# Mutating a minibinder against indolepyruvate oxidoreductase subunit beta

The starting design is a 68-residue minibinder that lays its first strand alongside a strand of its target, indolepyruvate oxidoreductase subunit beta from the Terrabacteria group. Every structure and binding effect described here comes from computation rather than measurement.

Target sequence: MKSDVTETGDNAEDTVNVLMAGVGGQGIITASAVLAQAALEAGYDVKKSEIHGMSQRGGSVESHVRLRRGRVHSPIIPWGRADLTVGLEMLEALRSAHWVRPGGTMLVDDRKIHPSTIASGAFEYPQDCLERLAKHDFELIVVNAFTIAVELGEYRAANTVMLGAMSQLLPIPAEAWQSAMRRIIKHQRLQVNLEAFAAGQEQVYSCQNR

Starting binder sequence: GNYTVRLLMSIDSDGDIIYDVRIEVEPSDDLDELIAMVIQINEDDDVDVEHVSSYVKGTNFFIKLRAI

Predicted starting complex, target first:
Amino acid sequence: MKSDVTETGDNAEDTVNVLMAGVGGQGIITASAVLAQAALEAGYDVKKSEIHGMSQRGGSVESHVRLRRGRVHSPIIPWGRADLTVGLEMLEALRSAHWVRPGGTMLVDDRKIHPSTIASGAFEYPQDCLERLAKHDFELIVVNAFTIAVELGEYRAANTVMLGAMSQLLPIPAEAWQSAMRRIIKHQRLQVNLEAFAAGQEQVYSCQNR
Amino acid sequence: GNYTVRLLMSIDSDGDIIYDVRIEVEPSDDLDELIAMVIQINEDDDVDVEHVSSYVKGTNFFIKLRAI
Repeated sequence: MKSDVTETGDNAEDTVNVLMAGVGGQGIITASAVLAQAALEAGYDVKKSEIHGMSQRGGSVESHVRLRRGRVHSPIIPWGRADLTVGLEMLEALRSAHWVRPGGTMLVDDRKIHPSTIASGAFEYPQDCLERLAKHDFELIVVNAFTIAVELGEYRAANTVMLGAMSQLLPIPAEAWQSAMRRIIKHQRLQVNLEAFAAGQEQVYSCQNR
Repeated sequence: GNYTVRLLMSIDSDGDIIYDVRIEVEPSDDLDELIAMVIQINEDDDVDVEHVSSYVKGTNFFIKLRAI
């Protein structure tokens, strides 16, 4: 038998890096859990890590989800190496723009959540977040996910609309997403979240159709 | 104080979602208040959790939560 000092772990270039960014209380923990579970059911190894900001509870939140057919060795995305960054709020999306790798994608909900400093009148919420995002050297996809969720009767499902949009950009089949939602989303909200997911899928053409 | 809260998600052999939380702490920090804070962070995201265990190692406080 050939003895080779190389351990297994040809892992670098086939890892998919997804960053989710937003404000505490937007359901990022639930949404990233659905993503992680769906990837596991599709046969990927997955690591998920969430970082909550140092200066306040309910502030900026980022969730790192990494998936790979082999093994994921670190739960933290290397800086500037996100294949997909998902912004659940426009200012947080803008703050996260530099995570996106060259040629990567940003998916953003055109939703405003005013931080406390803007609410006090010290600053105005920037009126040009989407314009500034569009100037970056990545693909920008804008979804009105909060509006769609409100129209469906459940504003808390905005993150699930974004999951539906994400599903068109990731190599995870639709049945894995649906199974993950049934497992993780509270029973009384499941049906409206399945509808939100389907509405999100309609906002983005799949990578095979682009 | 100000904290960086790291949550690592896994799924155990029973299919339960587990959050392993790490917080860098100082000797003066109230550990029970930190547990309550981390539970609230999850509940603010509509995730009900129960505290399973916790311990201090070095400058880190480790908290294990289970989604319910």

Binder residues Tyr3, Val5, Leu7 and Met9 form backbone hydrogen bonds with target Met54, His52, Glu50 and Lys48, respectively. From the binder's helix, Asp45 hydrogen-bonds to the target backbone between Gly25 and Ile29. In the following binder loop, Asp46 and Asp48 form salt bridges with target Lys186. All mutations are in the binder, and each variant is built from and compared with the best design so far.

## Arg6Tyr/Asn42Phe

Problem: What happens when aromatic rings replace Arg6 in the first strand and Asn42 in the helix?

Solution: Arg6Tyr/Asn42Phe is strongly favored by the calculation, and both mutations are carried forward. Tyr6 rests against target Ile51, as the arginine does. Asn42 only grazes target Ile29, whereas Phe42 packs against it. Both rings plausibly suit these nonpolar partners, but the gain cannot be assigned to either mutation alone.

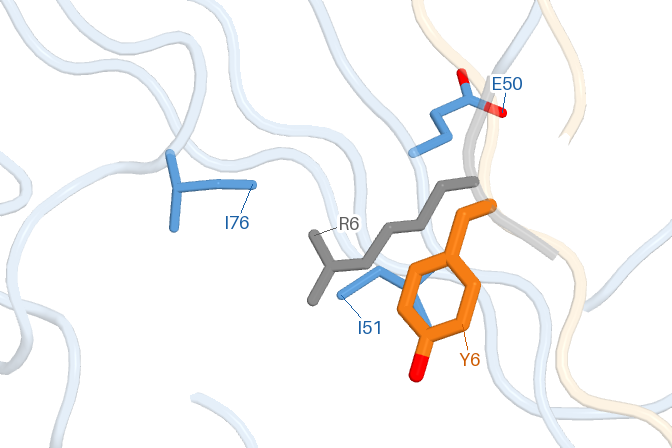
Arg6Tyr is shown with the old side chain in gray, the new one in orange, and target Glu50, Ile51 and Ile76 in blue. Dashes in these pictures mark polar contacts in a single prediction; a bond that most other predictions lack is treated as absent in the text.

## Met9Glu

Problem: Binder Met9 lies against target Ala33 and Lys48. How does a glutamate fare there?

Solution: Met9Glu is predicted to be highly deleterious and is not kept. Glu9 gains a salt bridge with target Lys48 but loses the backbone hydrogen bond to it and the contact with Ala33. Binder Ile11, Ile17 and Tyr19 also lose their packing against target Leu40, Ile184 and Ile29. The charge pair apparently cannot repay the lost strand pairing and nonpolar contact.

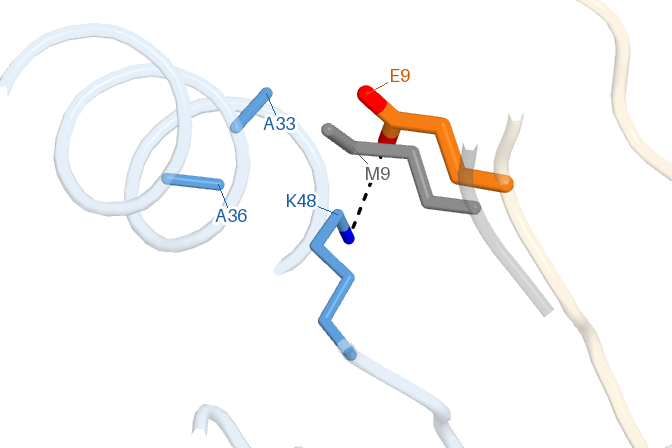
Met9Glu is shown with target Ala33, Ala36 and Lys48.

## Ile17Lys/Asp45Ala

Problem: What follows from adding a positive charge to the second strand while removing a negative one from the helix?

Solution: The calculation strongly disfavors Ile17Lys/Asp45Ala, so neither mutation is retained. Beforehand, Ile17 touches target Ile184, and Asp45 hydrogen-bonds to the target backbone from Gly25 to Ile29. The variant cannot be placed reliably on the target. Lysine brings charge to a nonpolar contact and alanine has no side-chain hydrogen bonds to offer, so either or both could be responsible.

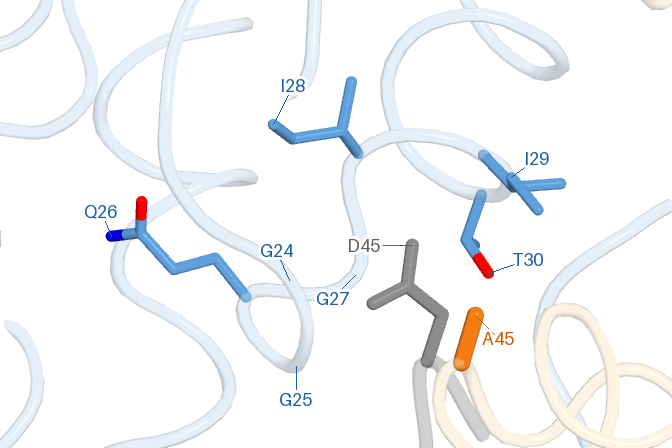
Asp45Ala is shown with the target stretch from Gly24 to Thr30.

## Met9Lys

Problem: Lysine is long and flexible like methionine, but positively charged. How does it do at binder position 9?

Solution: Met9Lys is strongly disfavored by the calculation, and methionine stays. Met9 contacts target Ala33 and Lys48, but the variant has no dependable binding arrangement to compare. A likely difficulty is placing a charge in largely nonpolar surroundings, next to the like charge of target Lys48.

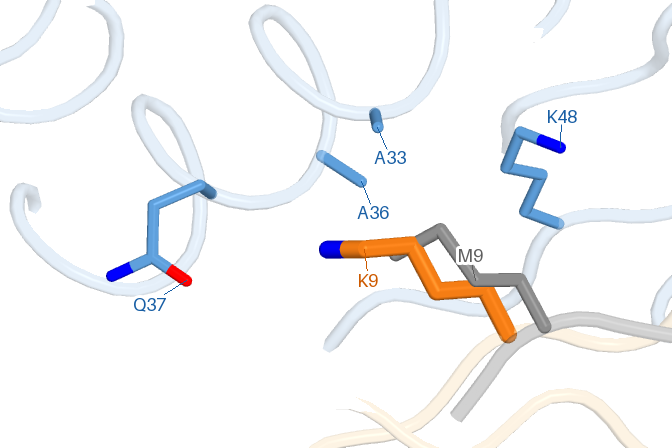
Met9Lys appears beside target Ala33, Ala36, Gln37 and Lys48.

## Val47Phe

Problem: What does a larger nonpolar side chain do at position 47 in the binder's loop?

Solution: Val47Phe is predicted to be beneficial and joins the best design so far. Just before this change, Val47 packs only against target Ile29. Phe47 reaches Ile29, Thr30, Ala33 and Ile184, spanning two target helices. This broader coverage seems to outweigh the loss of binder Tyr19's contact with target Ile29.

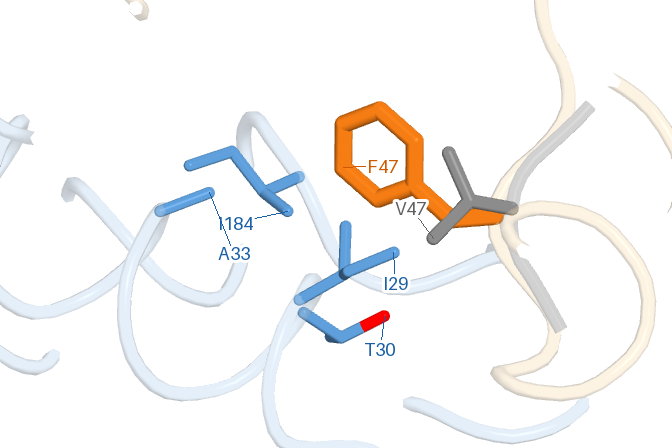
Val47Phe is shown among target Ile29, Thr30, Ala33 and Ile184.

## Asp45Arg

Problem: What is the effect of reversing the charge at binder position 45?

Solution: Asp45Arg is predicted to be severely deleterious and is discarded. Asp45 hydrogen-bonds to the backbone of target Gly25, Gly27, Ile28 and Ile29, while the arginine variant yields no trustworthy model of the complex. A glycine-rich loop leading into a helix often cradles an anion with its backbone NH groups. Arginine is probably both too long and oppositely charged for such a site.

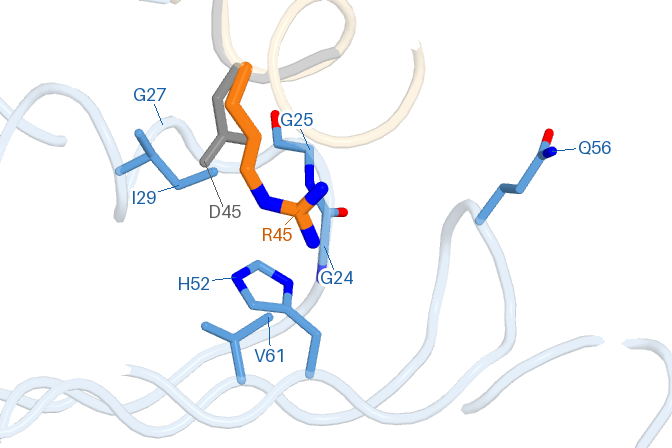
The Asp45Arg variant is laid onto the earlier design's pose, with target Gly24, Gly25, Gly27, Ile29, His52, Gln56 and Val61.

## Tyr3Trp

Problem: Does ring size matter near the start of the binder's first strand?

Solution: Tyr3Trp is predicted to be neutral, so tyrosine remains. Trp3 keeps the backbone hydrogen bond with target Met54, although it lacks Tyr3's packing against that residue. This suggests that the position contributes mainly through its backbone.

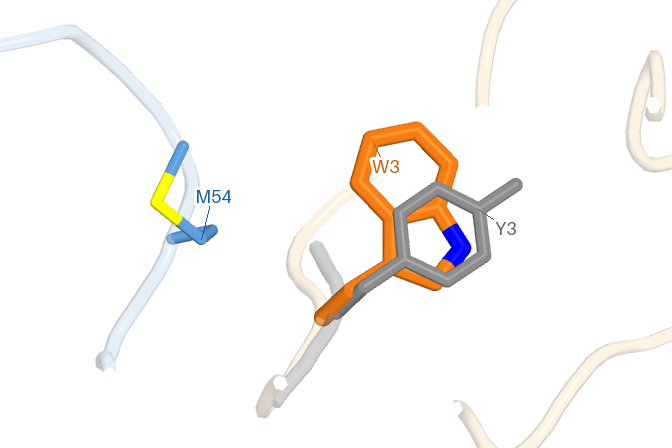
Tyr3Trp is shown next to target Met54.

## Phe42Tyr/Asp46Ala

Problem: What happens when the binder's ring at position 42 gains a hydroxyl and Asp46 is trimmed to alanine?

Solution: Phe42Tyr/Asp46Ala is heavily disfavored by the calculation and is dropped. Tyr42 keeps the contact with target Ile29. Ala46, however, gives up the salt bridges with target Lys186 and Arg189 and merely brushes them and Thr30. The first strand's contacts also shift: it gains some packing, but Tyr6 leaves target Ile51, and Tyr3 and Val5 lose their backbone hydrogen bonds with target Met54 and His52. The missing salt bridges are a plausible cause, though the hydroxyl may contribute.

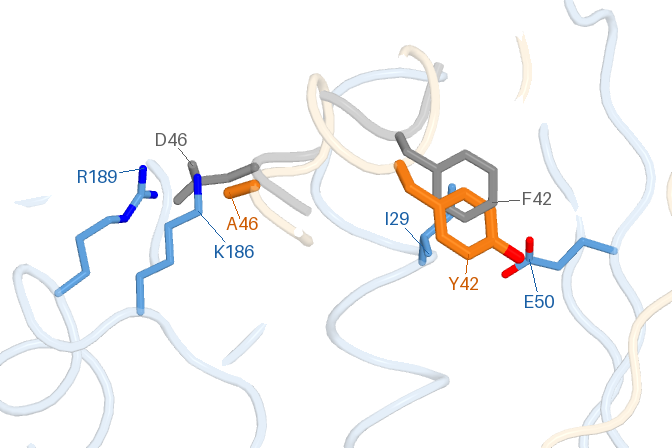
Phe42Tyr/Asp46Ala is shown with target Ile29, Glu50, Lys186 and Arg189.

## Tyr6His

Problem: How does a smaller, more polar ring compare with tyrosine at binder position 6?

Solution: Tyr6His comes out neutral in the calculation, and Tyr6 is kept. Either ring lies against target Ile51. New hydrogen bonds from binder Asn2 to target Ser55 and from the binder's Leu7 backbone to target Ser49 bring no clear advantage. Tyrosine itself does not seem essential here.

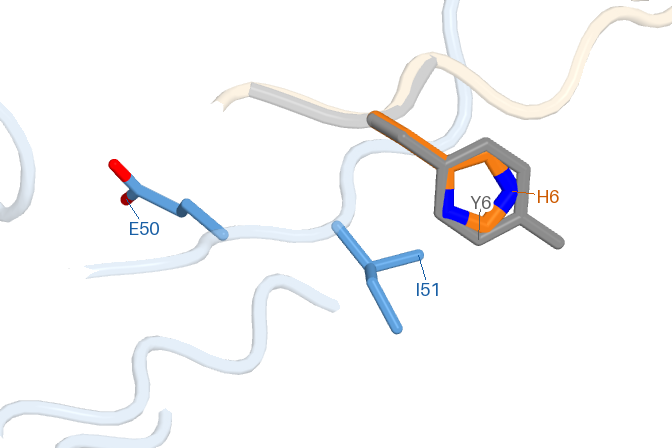
Tyr6His appears with target Glu50 and Ile51.

## Asp46Pro

Problem: Proline stiffens a backbone. What does it do at position 46 of the binder's loop?

Solution: The calculation strongly disfavors Asp46Pro, leaving the best design so far unchanged. Asp46 packs against target Lys186 and Arg189 and forms salt bridges with them, whereas the proline variant's placement is uncertain. Both variants lacking this aspartate fare badly, which points to its charge, although proline may also distort the loop.

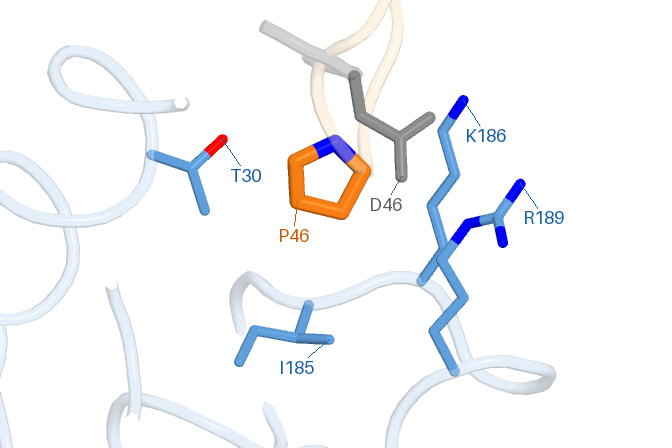
The Asp46Pro variant is superimposed on the earlier design's pose, with target Thr30, Ile185, Lys186 and Arg189.

## Phe42Leu

Problem: What if binder position 42 stays nonpolar but is no longer aromatic?

Solution: Phe42Leu is predicted to be highly deleterious and is set aside. Leu42 still contacts target Ile29, and binder Tyr19 regains its contact there. However, binder Phe47 comes away from Ile29, and binder Met9 from target Ala36. The ring may help organize the surrounding packing, though these modest changes only partly explain so large a penalty.

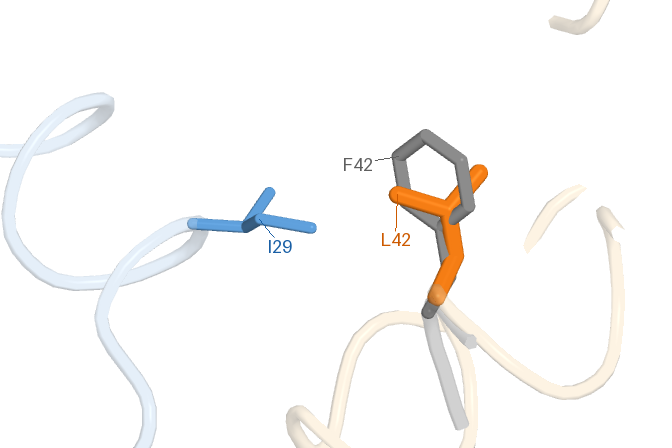
Phe42Leu is shown beside target Ile29.

## Met9Trp

Problem: How does the interface respond to a bulky aromatic side chain at binder position 9?

Solution: Met9Trp is predicted to be highly beneficial and is carried forward. Met9 contacts target Ala33, Ala36 and Lys48. Trp9 trades Ala33 for target Leu40 and Val46 while preserving the backbone hydrogen bond with Lys48, and binder Tyr19 gains a hydrogen bond to that lysine. The large, uncharged indole probably fills the nonpolar space between the target's helix and strand more fully, a reading that also fits the poor results with glutamate and lysine.

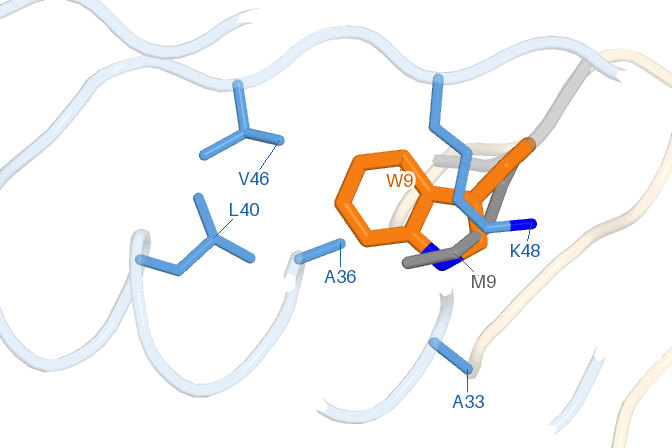
Met9Trp is shown among target Ala33, Ala36, Leu40, Val46 and Lys48.

## Asp44Pro

Problem: What does proline do at position 44, near the end of the binder's helix?

Solution: Asp44Pro is strongly disfavored by the calculation, so aspartate stays. A salt bridge with target Arg57 gives way to a contact with target Gly25. Binder Asp45 gains a hydrogen bond to the target's Thr30 backbone, but binder Leu7 and Ile11 stop packing against target Glu50 and Leu40, and binder Tyr19 loses its bond to target Lys48. The cost could reflect the lost charge pair, strain in the helix, or both.

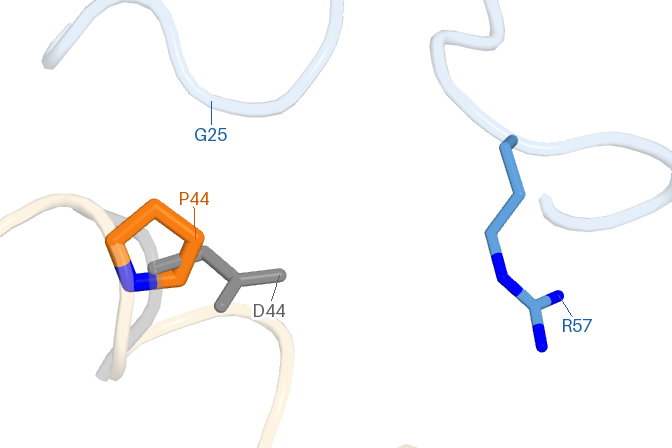
Asp44Pro appears with target Gly25 and Arg57.

## Asp48Ser

Problem: Binder Asp48 pairs with target Lys186. How does a small, uncharged polar residue compare?

Solution: Asp48Ser is predicted to be neutral and is not adopted. Serine replaces the salt bridge with a hydrogen bond to the same lysine. That appears to suffice, perhaps because binder Asp46 already supplies a countercharge.

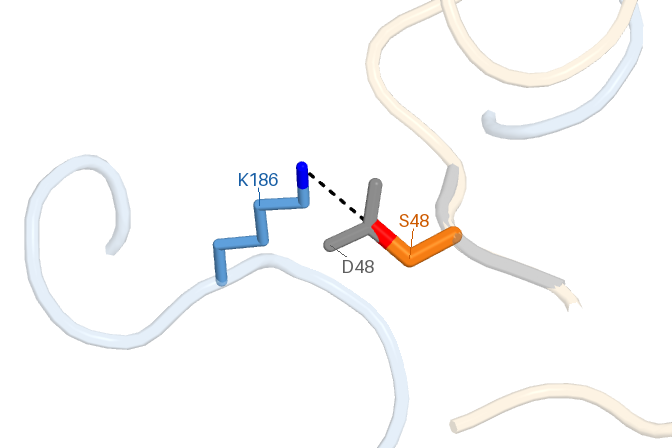
Asp48Ser is shown next to target Lys186.

## Phe42Ile

Problem: How does a beta-branched nonpolar side chain fare at binder position 42?

Solution: Phe42Ile is disfavored by the calculation, and phenylalanine is retained. Phe42 packs against target Ile29, which Ile42 scarcely reaches. Binder Leu7, Asp46 and Phe47 also lose packing against target His52, Arg189 and Ile29, respectively. Again the ring seems to support its neighbors, but the contacts do not explain why isoleucine costs less than leucine.

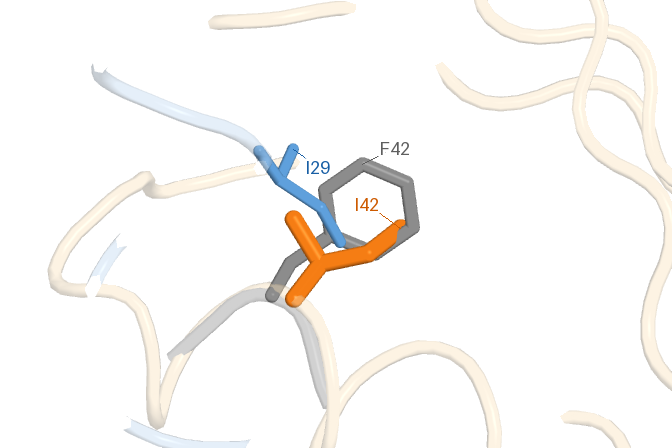
Phe42Ile is shown with target Ile29.

## The resulting design

The best design overall is Arg6Tyr/Met9Trp/Asn42Phe/Val47Phe. The calculation strongly favors it over the starting design and predicts its interface with confidence.

Final binder sequence: GNYTVYLLWSIDSDGDIIYDVRIEVEPSDDLDELIAMVIQIFEDDDFDVEHVSSYVKGTNFFIKLRAI

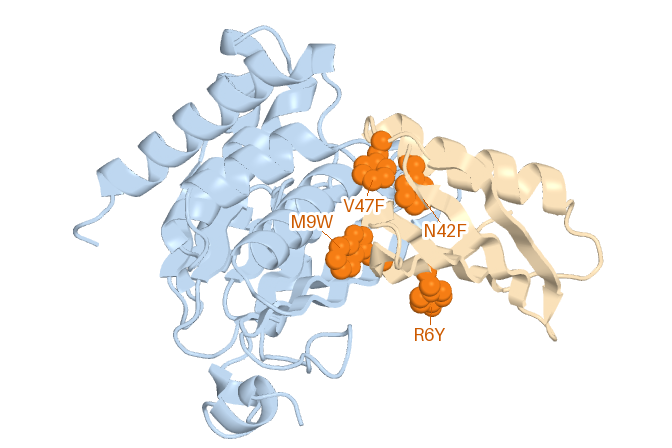
The whole final complex is shown with the target in pale blue, the binder in pale orange, and the side chains that differ from the start as orange spheres.

## What this target wants from a binder

The predictions favor a binder strand that pairs with the target backbone from Lys48 to Met54, supported by large aromatic side chains. Tryptophan does best of the residues tried at binder position 9, against target Ala36, Leu40, Val46 and Lys48. Phenylalanine is preferred at position 42, against target Ile29, and at position 47, against target Ile29, Thr30 and Ile184.

They also favor keeping the binder's acidic run: Asp44 for target Arg57, Asp45 for the target backbone from Gly25 to Ile29, and Asp46 for target Lys186 and Arg189. There is more freedom at binder positions 3, 6 and 48, where tryptophan, histidine and serine, respectively, are predicted to be neutral. The binder changes that the predictions advise against are a charge of either sign at position 9, leucine or isoleucine at 42, charge reversal at 45, and proline at 44 or 46.